# Designing a minibinder for pyocin activator protein PrtN

Target, PrtN: MKIDTATALLIKYQTPTPLLTEVAQQYFPHIAERELKGRAARQDLPFPVFKIDKSKKAPYYVHLSALAAWIDKQQKAAENDFSAFS

Starting binder: HELERQLAVVRAKQAPISDEQDDLVHGYHDFMDRRRASGDTSAAAQAEKRRVDASFDEDYAGTLDRLAPLDAEERSLLRQLGLL

Predicted starting complex, target first:
Amino acid sequence: MKIDTATALLIKYQTPTPLLTEVAQQYFPHIAERELKGRAARQDLPFPVFKIDKSKKAPYYVHLSALAAWIDKQQKAAENDFSAFS
Amino acid sequence: HELERQLAVVRAKQAPISDEQDDLVHGYHDFMDRRRASGDTSAAAQAEKRRVDASFDEDYAGTLDRLAPLDAEERSLLRQLGLL
């Protein structure tokens, strides 16, 4: 275990700011794109999302540090649940 | 120039829909601010949040559906103008 979550995500996505649609394919495959856009617009995802410019058609992005923090938080919660049921 | 006039017409049709999107987002954040200020975590407050989320998602999706053909027309005009 020599690399942290953000580094592993950088290897996968090859950018510090992957597209939300690419991230959602991995972590939210059950959410249709139209619903995803609405949730992004109201900032109701477990991490912040942003646009590079003001265009309404501009895609949303996720910074890898925020995605990594969310993943680590999910792992911590799972560890707590696992201990509680042992 | 005729293409530029047509582009302006398309953008004039897009503008009120974009304004509606802005109003939906601002209204949602106003709702969330009131919810946080109240501190109400009752079942009734949670049910209200679910209704507000569903209403936002439906209305926002409707704006996307209405923008789709206008955005396509805009792209076509921009290509004809040599701007894409």

Every structure described here, and every gain, loss or lack of change, is a computational estimate rather than a measurement.

## 1. What do Asp57Ser and Ala61Met do to the starting binder?

They are predicted to weaken binding. In the binder's second helix, Asp57 forms a salt bridge with target Arg42, while Ala61 grazes target Arg34. Serine gives up the charge and methionine adds bulk. Either could matter, but the mutant cannot be placed reliably on the target.

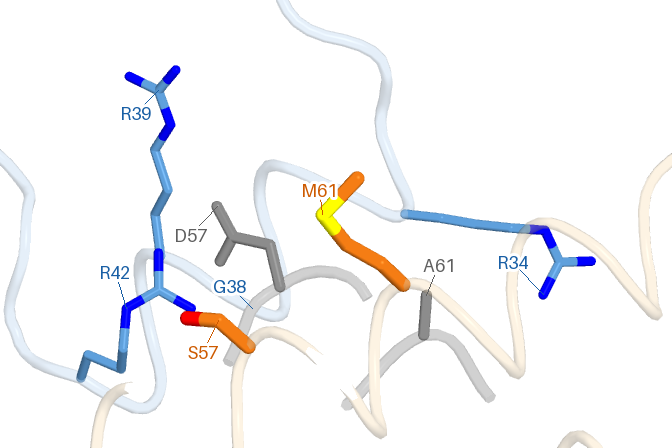
Asp57Ser and Ala61Met near target Arg34 and Arg42, with old side chains gray, new ones orange and target residues blue. Here and below, any dashes link polar atoms that lie close in one sampled model; the description keeps to bonds found in a majority of the models.

## 2. How do Asp22Gln and His29Trp fare?

This mutant ranks lower than the starting design, and its pose is uncertain. In the first helix, neutral glutamine cannot keep Asp22's salt bridge to target Lys56. Tryptophan may also be too large where His29 only brushes target Ala41 and Arg42.

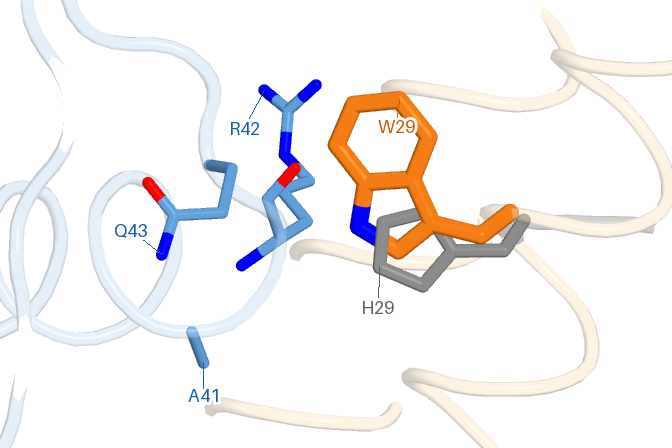
His29Trp beside target Ala41, Arg42 and Gln43.

## 3. What happens with Val25Leu and Asp53Leu?

The pair is predicted to destabilize the complex. Val25 lightly touches target Ala41, whereas Asp53 both packs against target Arg42 and pairs with its charge. Losing that attraction is a plausible cost, though no dependable pose shows what either leucine does.

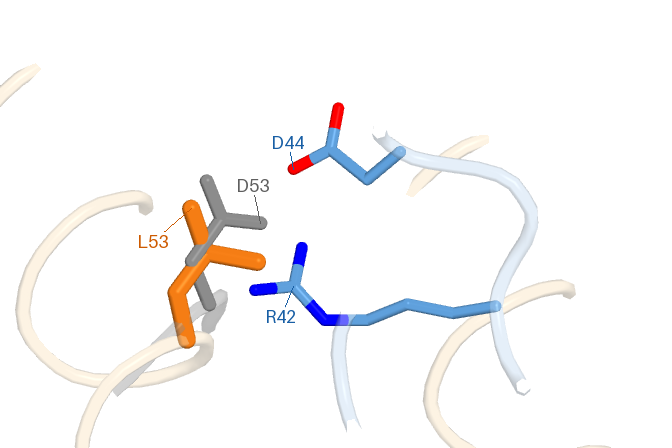
Asp53Leu near target Arg42 and Asp44.

## 4. What follows from Asp22Ser with Glu74Ala?

Binding is predicted to weaken, so the starting design remains the current lead. Asp22 and Glu74 form salt bridges with Lys56 and Lys57 in a target loop. The mutant has no convincing pose, perhaps because neither replacement can balance a lysine's positive charge.

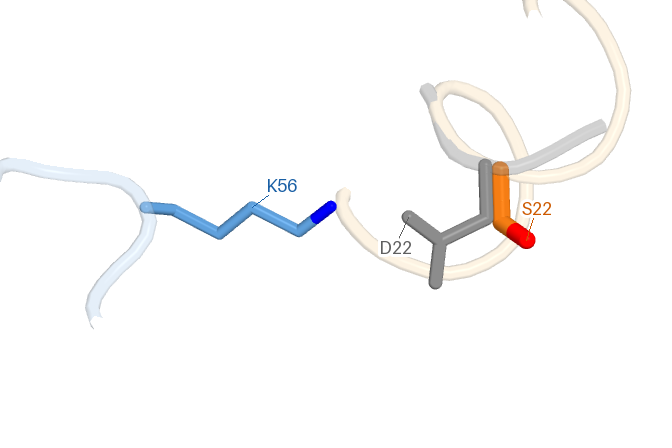
Asp22Ser near target Lys56, with the mutant overlaid on the earlier pose.

## 5. How do Asp57Asn, Asp65Trp and Glu74Thr compare?

Together they rank far lower. The original acids pair with target Arg42, Arg34 and Lys57, respectively, and all the replacements are neutral. The pose is unresolved, but the result suggests that this positively charged surface favors acidic partners.

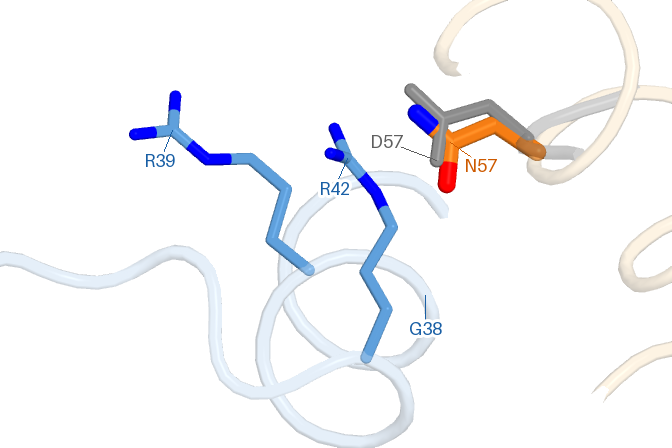
Asp57Asn near target Gly38, Arg39 and Arg42, with the mutant overlaid on the earlier pose.

## 6. What is the effect of His29Asn and Asp59Lys?

The mutant is predicted to bind more tightly and becomes the current lead. His29 only skims target Ala41 and Arg42, and Asn29 makes no lasting contact. Neither does binder position 59, before or after, so the contacts leave this gain unexplained.

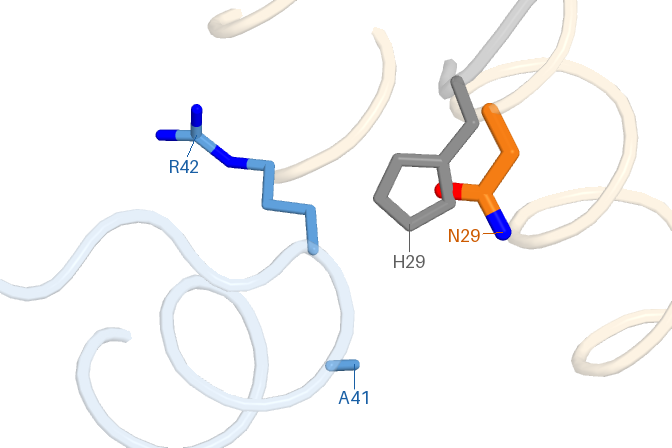
His29Asn beside target Ala41 and Arg42.

## 7. Where do Ser18Asp, Val25Ile and His26Gln take the design?

They are predicted to strengthen binding greatly, and all are carried forward. Ser18 rests on target Lys56 in the old pose, while Asp18 forms a salt bridge with target Arg34. Valine's faint touch on target Ala41 becomes isoleucine's packing against Ala41 and Lys37. Gln26 lies against target Lys56, where histidine has no steady contact.

The binder also shifts: its Asp22 now pairs with target Lys37 and Lys57, and its Asp23 takes over target Lys56. Better charge matching and a snugger first helix may both contribute, but no mutation can be credited alone.

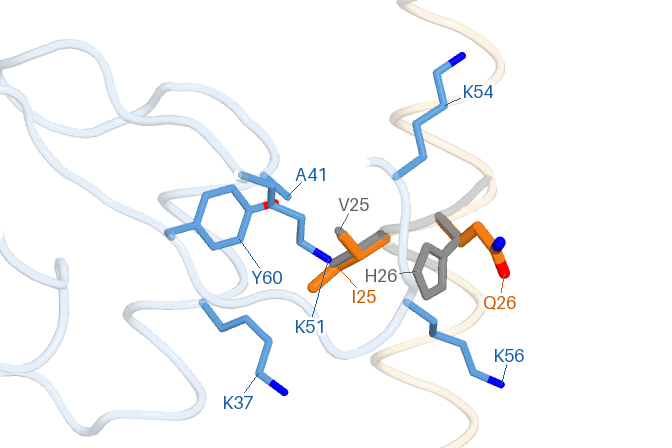
Val25Ile and His26Gln near target Lys37, Ala41 and Lys56, with the old binder overlaid on the new pose.

## 8. What comes of Asp18Gly, Asp19Asn and Phe56Tyr?

This mutant ranks far below the current lead. Gly18 loses the salt bridge to target Arg34, and Asn19 loses a faint contact with target Lys57. Binder Tyr56 packs on target Arg42 as phenylalanine does. The pose shifts and binder Asp71 stops packing on Arg34, so a looser hold on that arginine may be responsible.

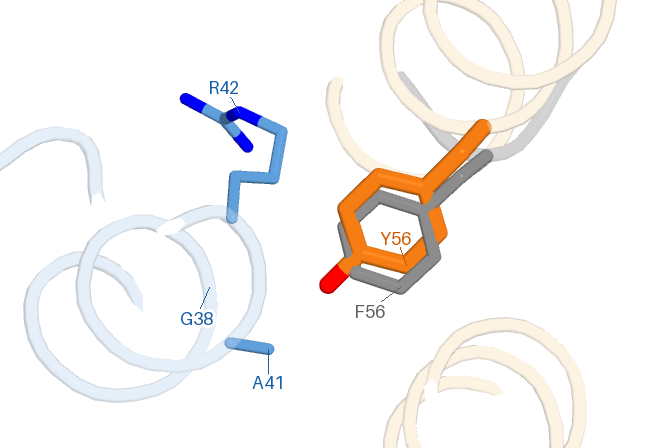
Phe56Tyr beside target Gly38, Ala41 and Arg42.

## 9. How does the binder respond to Lys49Trp and Asp71Trp?

It is predicted to bind much more weakly, with no trustworthy pose. Replacing Lys49 removes a positive charge near target Arg42, which might seem useful. However, replacing Asp71 sacrifices a salt bridge to target Arg34, and the bulky rings may be hard to accommodate.

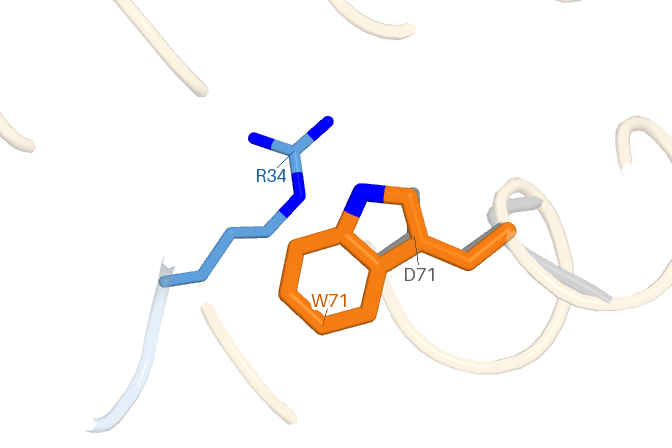
Asp71Trp near target Arg34, with the mutant overlaid on the earlier pose.

## 10. What about Asp53Tyr and Tyr60Phe?

These mutations are predicted to be very harmful. Tyr53 still packs on target Arg42 but cannot form a salt bridge. Binder Phe60 rests against target Lys37 and Gly38, yet lacks the hydroxyl with which tyrosine hydrogen-bonds to the backbone of target Arg34 and Gly38. Packing appears to be a poor substitute for these polar contacts.

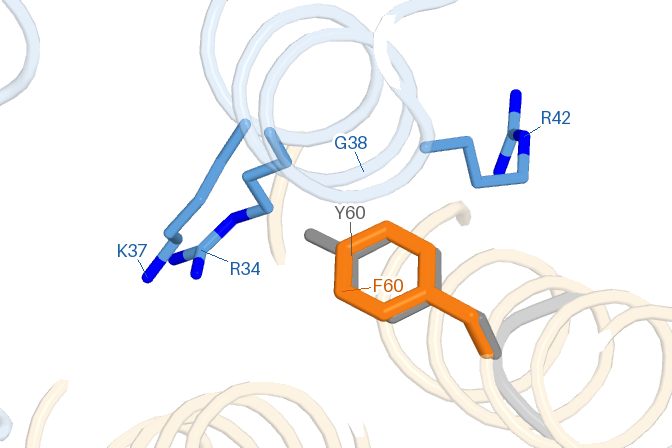
Tyr60Phe near target Arg34, Lys37 and Gly38.

## 11. How do Phe56Tyr and Leu64Phe rank?

They rank lower than the current lead. Binder Tyr56 keeps its packing on target Arg42 and adds a hydrogen bond to the target's Gly38 backbone. Phe64 covers target Arg34 and Glu35, just as leucine does. Binder Asp19 even gains a salt bridge to target Lys56, so the contacts do not account for the decline.

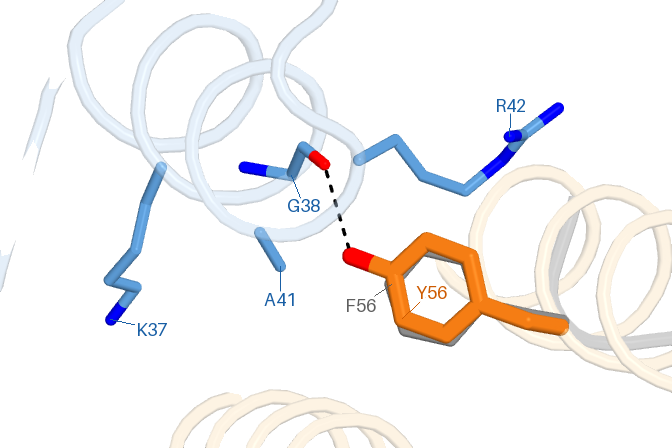
Phe56Tyr near target Gly38 and Arg42.

## 12. What do Ala8Glu and Asn29Leu bring?

They are predicted to stabilize the complex, making this mutant the current lead. In the shifted pose, Asn29 only grazes target Ala41, Lys51 and Tyr60, whereas Leu29 packs on Lys51. Leucine may suit the hydrocarbon stretch of that lysine. Binder position 8 has no steady contact either way, though its added negative charge could help at a distance.

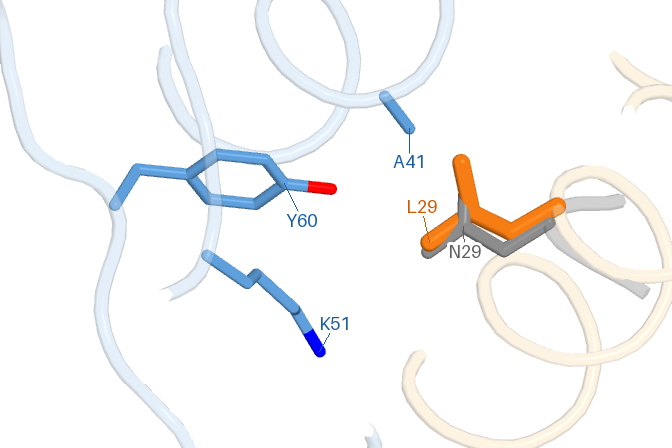
Asn29Leu among target Ala41, Lys51 and Tyr60.

## 13. What results from Asp18Gly, Gln21Met and Tyr28Arg?

The combination is predicted to weaken binding. Met21 packs more closely on target Arg34 than glutamine does, but Gly18 gives up the salt bridge there. Tyr28 packs on target Ala41 and Arg42 and hydrogen-bonds to the latter. Arg28 bonds to the Ala41 backbone instead and puts a positive charge beside Arg42. The poorer charge match may outweigh the new contacts.

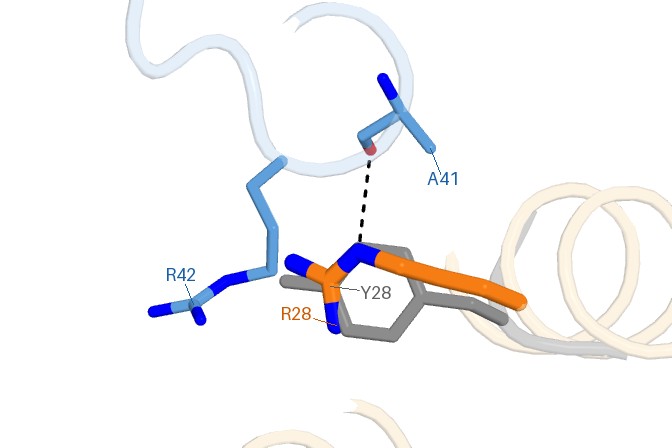
Tyr28Arg beside target Ala41 and Arg42.

## 14. What happens with Gln21Asp and Leu67Ile?

They are predicted to be harmless but bring no clear gain, so the current lead stays. Gln21 only brushes target Arg34, and Asp21 finds no stable partner. Ile67 packs on Arg34 as leucine does, suggesting that a similar hydrophobic side chain can serve here.

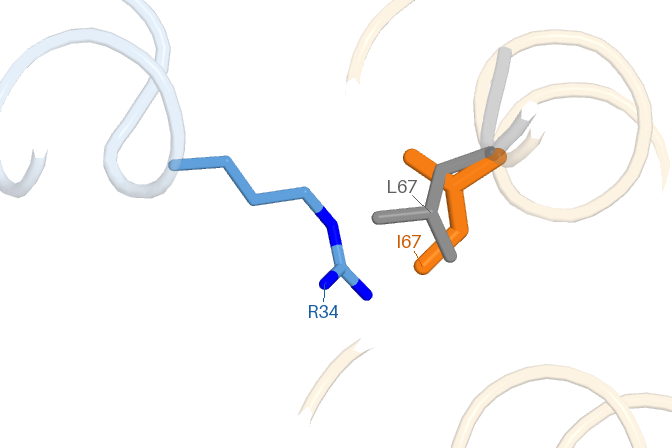
Leu67Ile beside target Arg34.

## 15. How do Gln26His and Leu29Phe fare?

The mutant is predicted to bind far more weakly. His26 packs on target Lys56, which glutamine only skims in the current lead. Phe29 extends leucine's contact with target Lys51 to target Ala41 and Tyr60. The added contact does not explain the loss, although the rings may fit awkwardly.

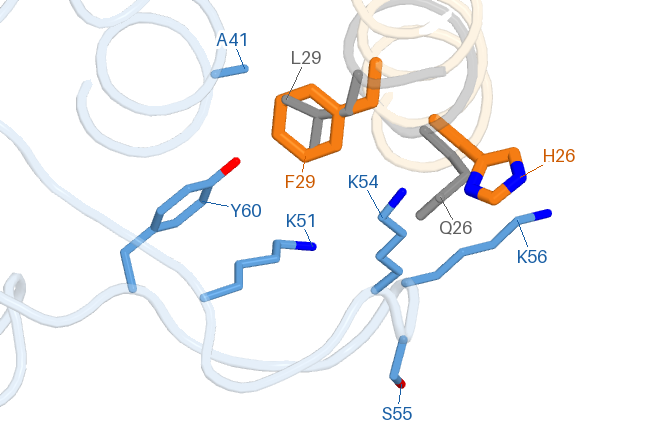
Leu29Phe and Gln26His near target Ala41, Lys51, Lys56 and Tyr60.

## 16. What is the effect of Leu67Gln and Asp71Val?

They are predicted to destabilize the complex markedly. Gln67 still lies against target Arg34, but Val71 loses aspartate's salt bridge and hardly reaches that arginine. Binder Gln14 gains a hydrogen bond to Arg34, while binder Tyr28 loses its bond to target Arg42. The missing charge at position 71 is a plausible cause, though it is not tested alone.

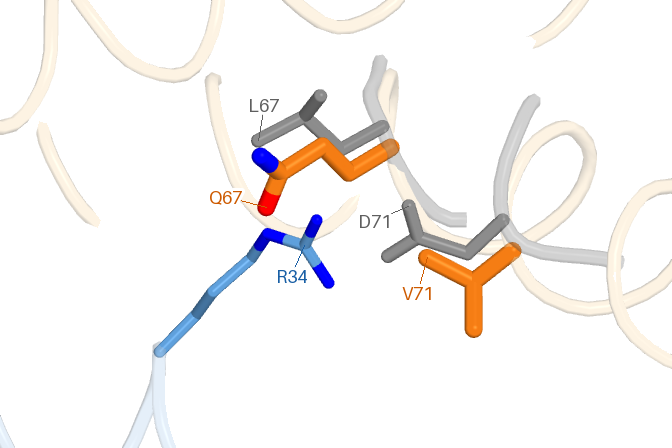
Leu67Gln and Asp71Val beside target Arg34.

## What does PrtN want from a binder?

The best design is mutant 12, which ranks far higher than the start and has a confidently predicted interface. It carries Ala8Glu, Ser18Asp, Val25Ile, His26Gln, His29Leu and Asp59Lys.

Final binder: HELERQLEVVRAKQAPIDDEQDDLIQGYLDFMDRRRASGDTSAAAQAEKRRVDASFDEKYAGTLDRLAPLDAEERSLLRQLGLL

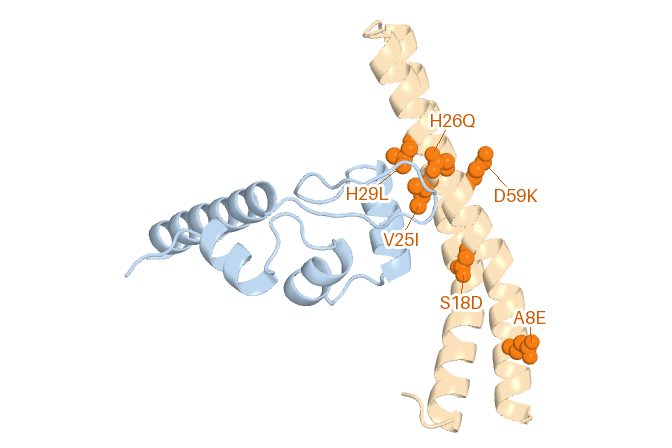
The final complex, with the target pale blue, the binder pale orange and side chains that differ from the start as orange spheres.

The predictions favor acids placed against the target's arginines and lysines. Binder Asp18 and Asp71 pair with target Arg34, and binder Asp53 and Asp57 with target Arg42. Binder Asp22 serves target Lys37 and Lys57, and binder Asp23 serves target Lys56.

Around these charges, the models favor medium-sized hydrophobic side chains: Ile25 against target Lys37 and Ala41, Leu29 against target Lys51, and Leu64 with leucine or isoleucine at 67 against target Arg34. Binder Tyr28 and Phe56 pack on target Arg42, while binder Tyr60 offers its hydroxyl to the target backbone.

The predictions argue against neutralizing the paired acids, adding positive charge beside target Arg42, or introducing aromatic rings at binder positions 29, 64 and 71. Because the mutations come in groups, these preferences are inferences, and extra contacts alone do not guarantee tighter predicted binding.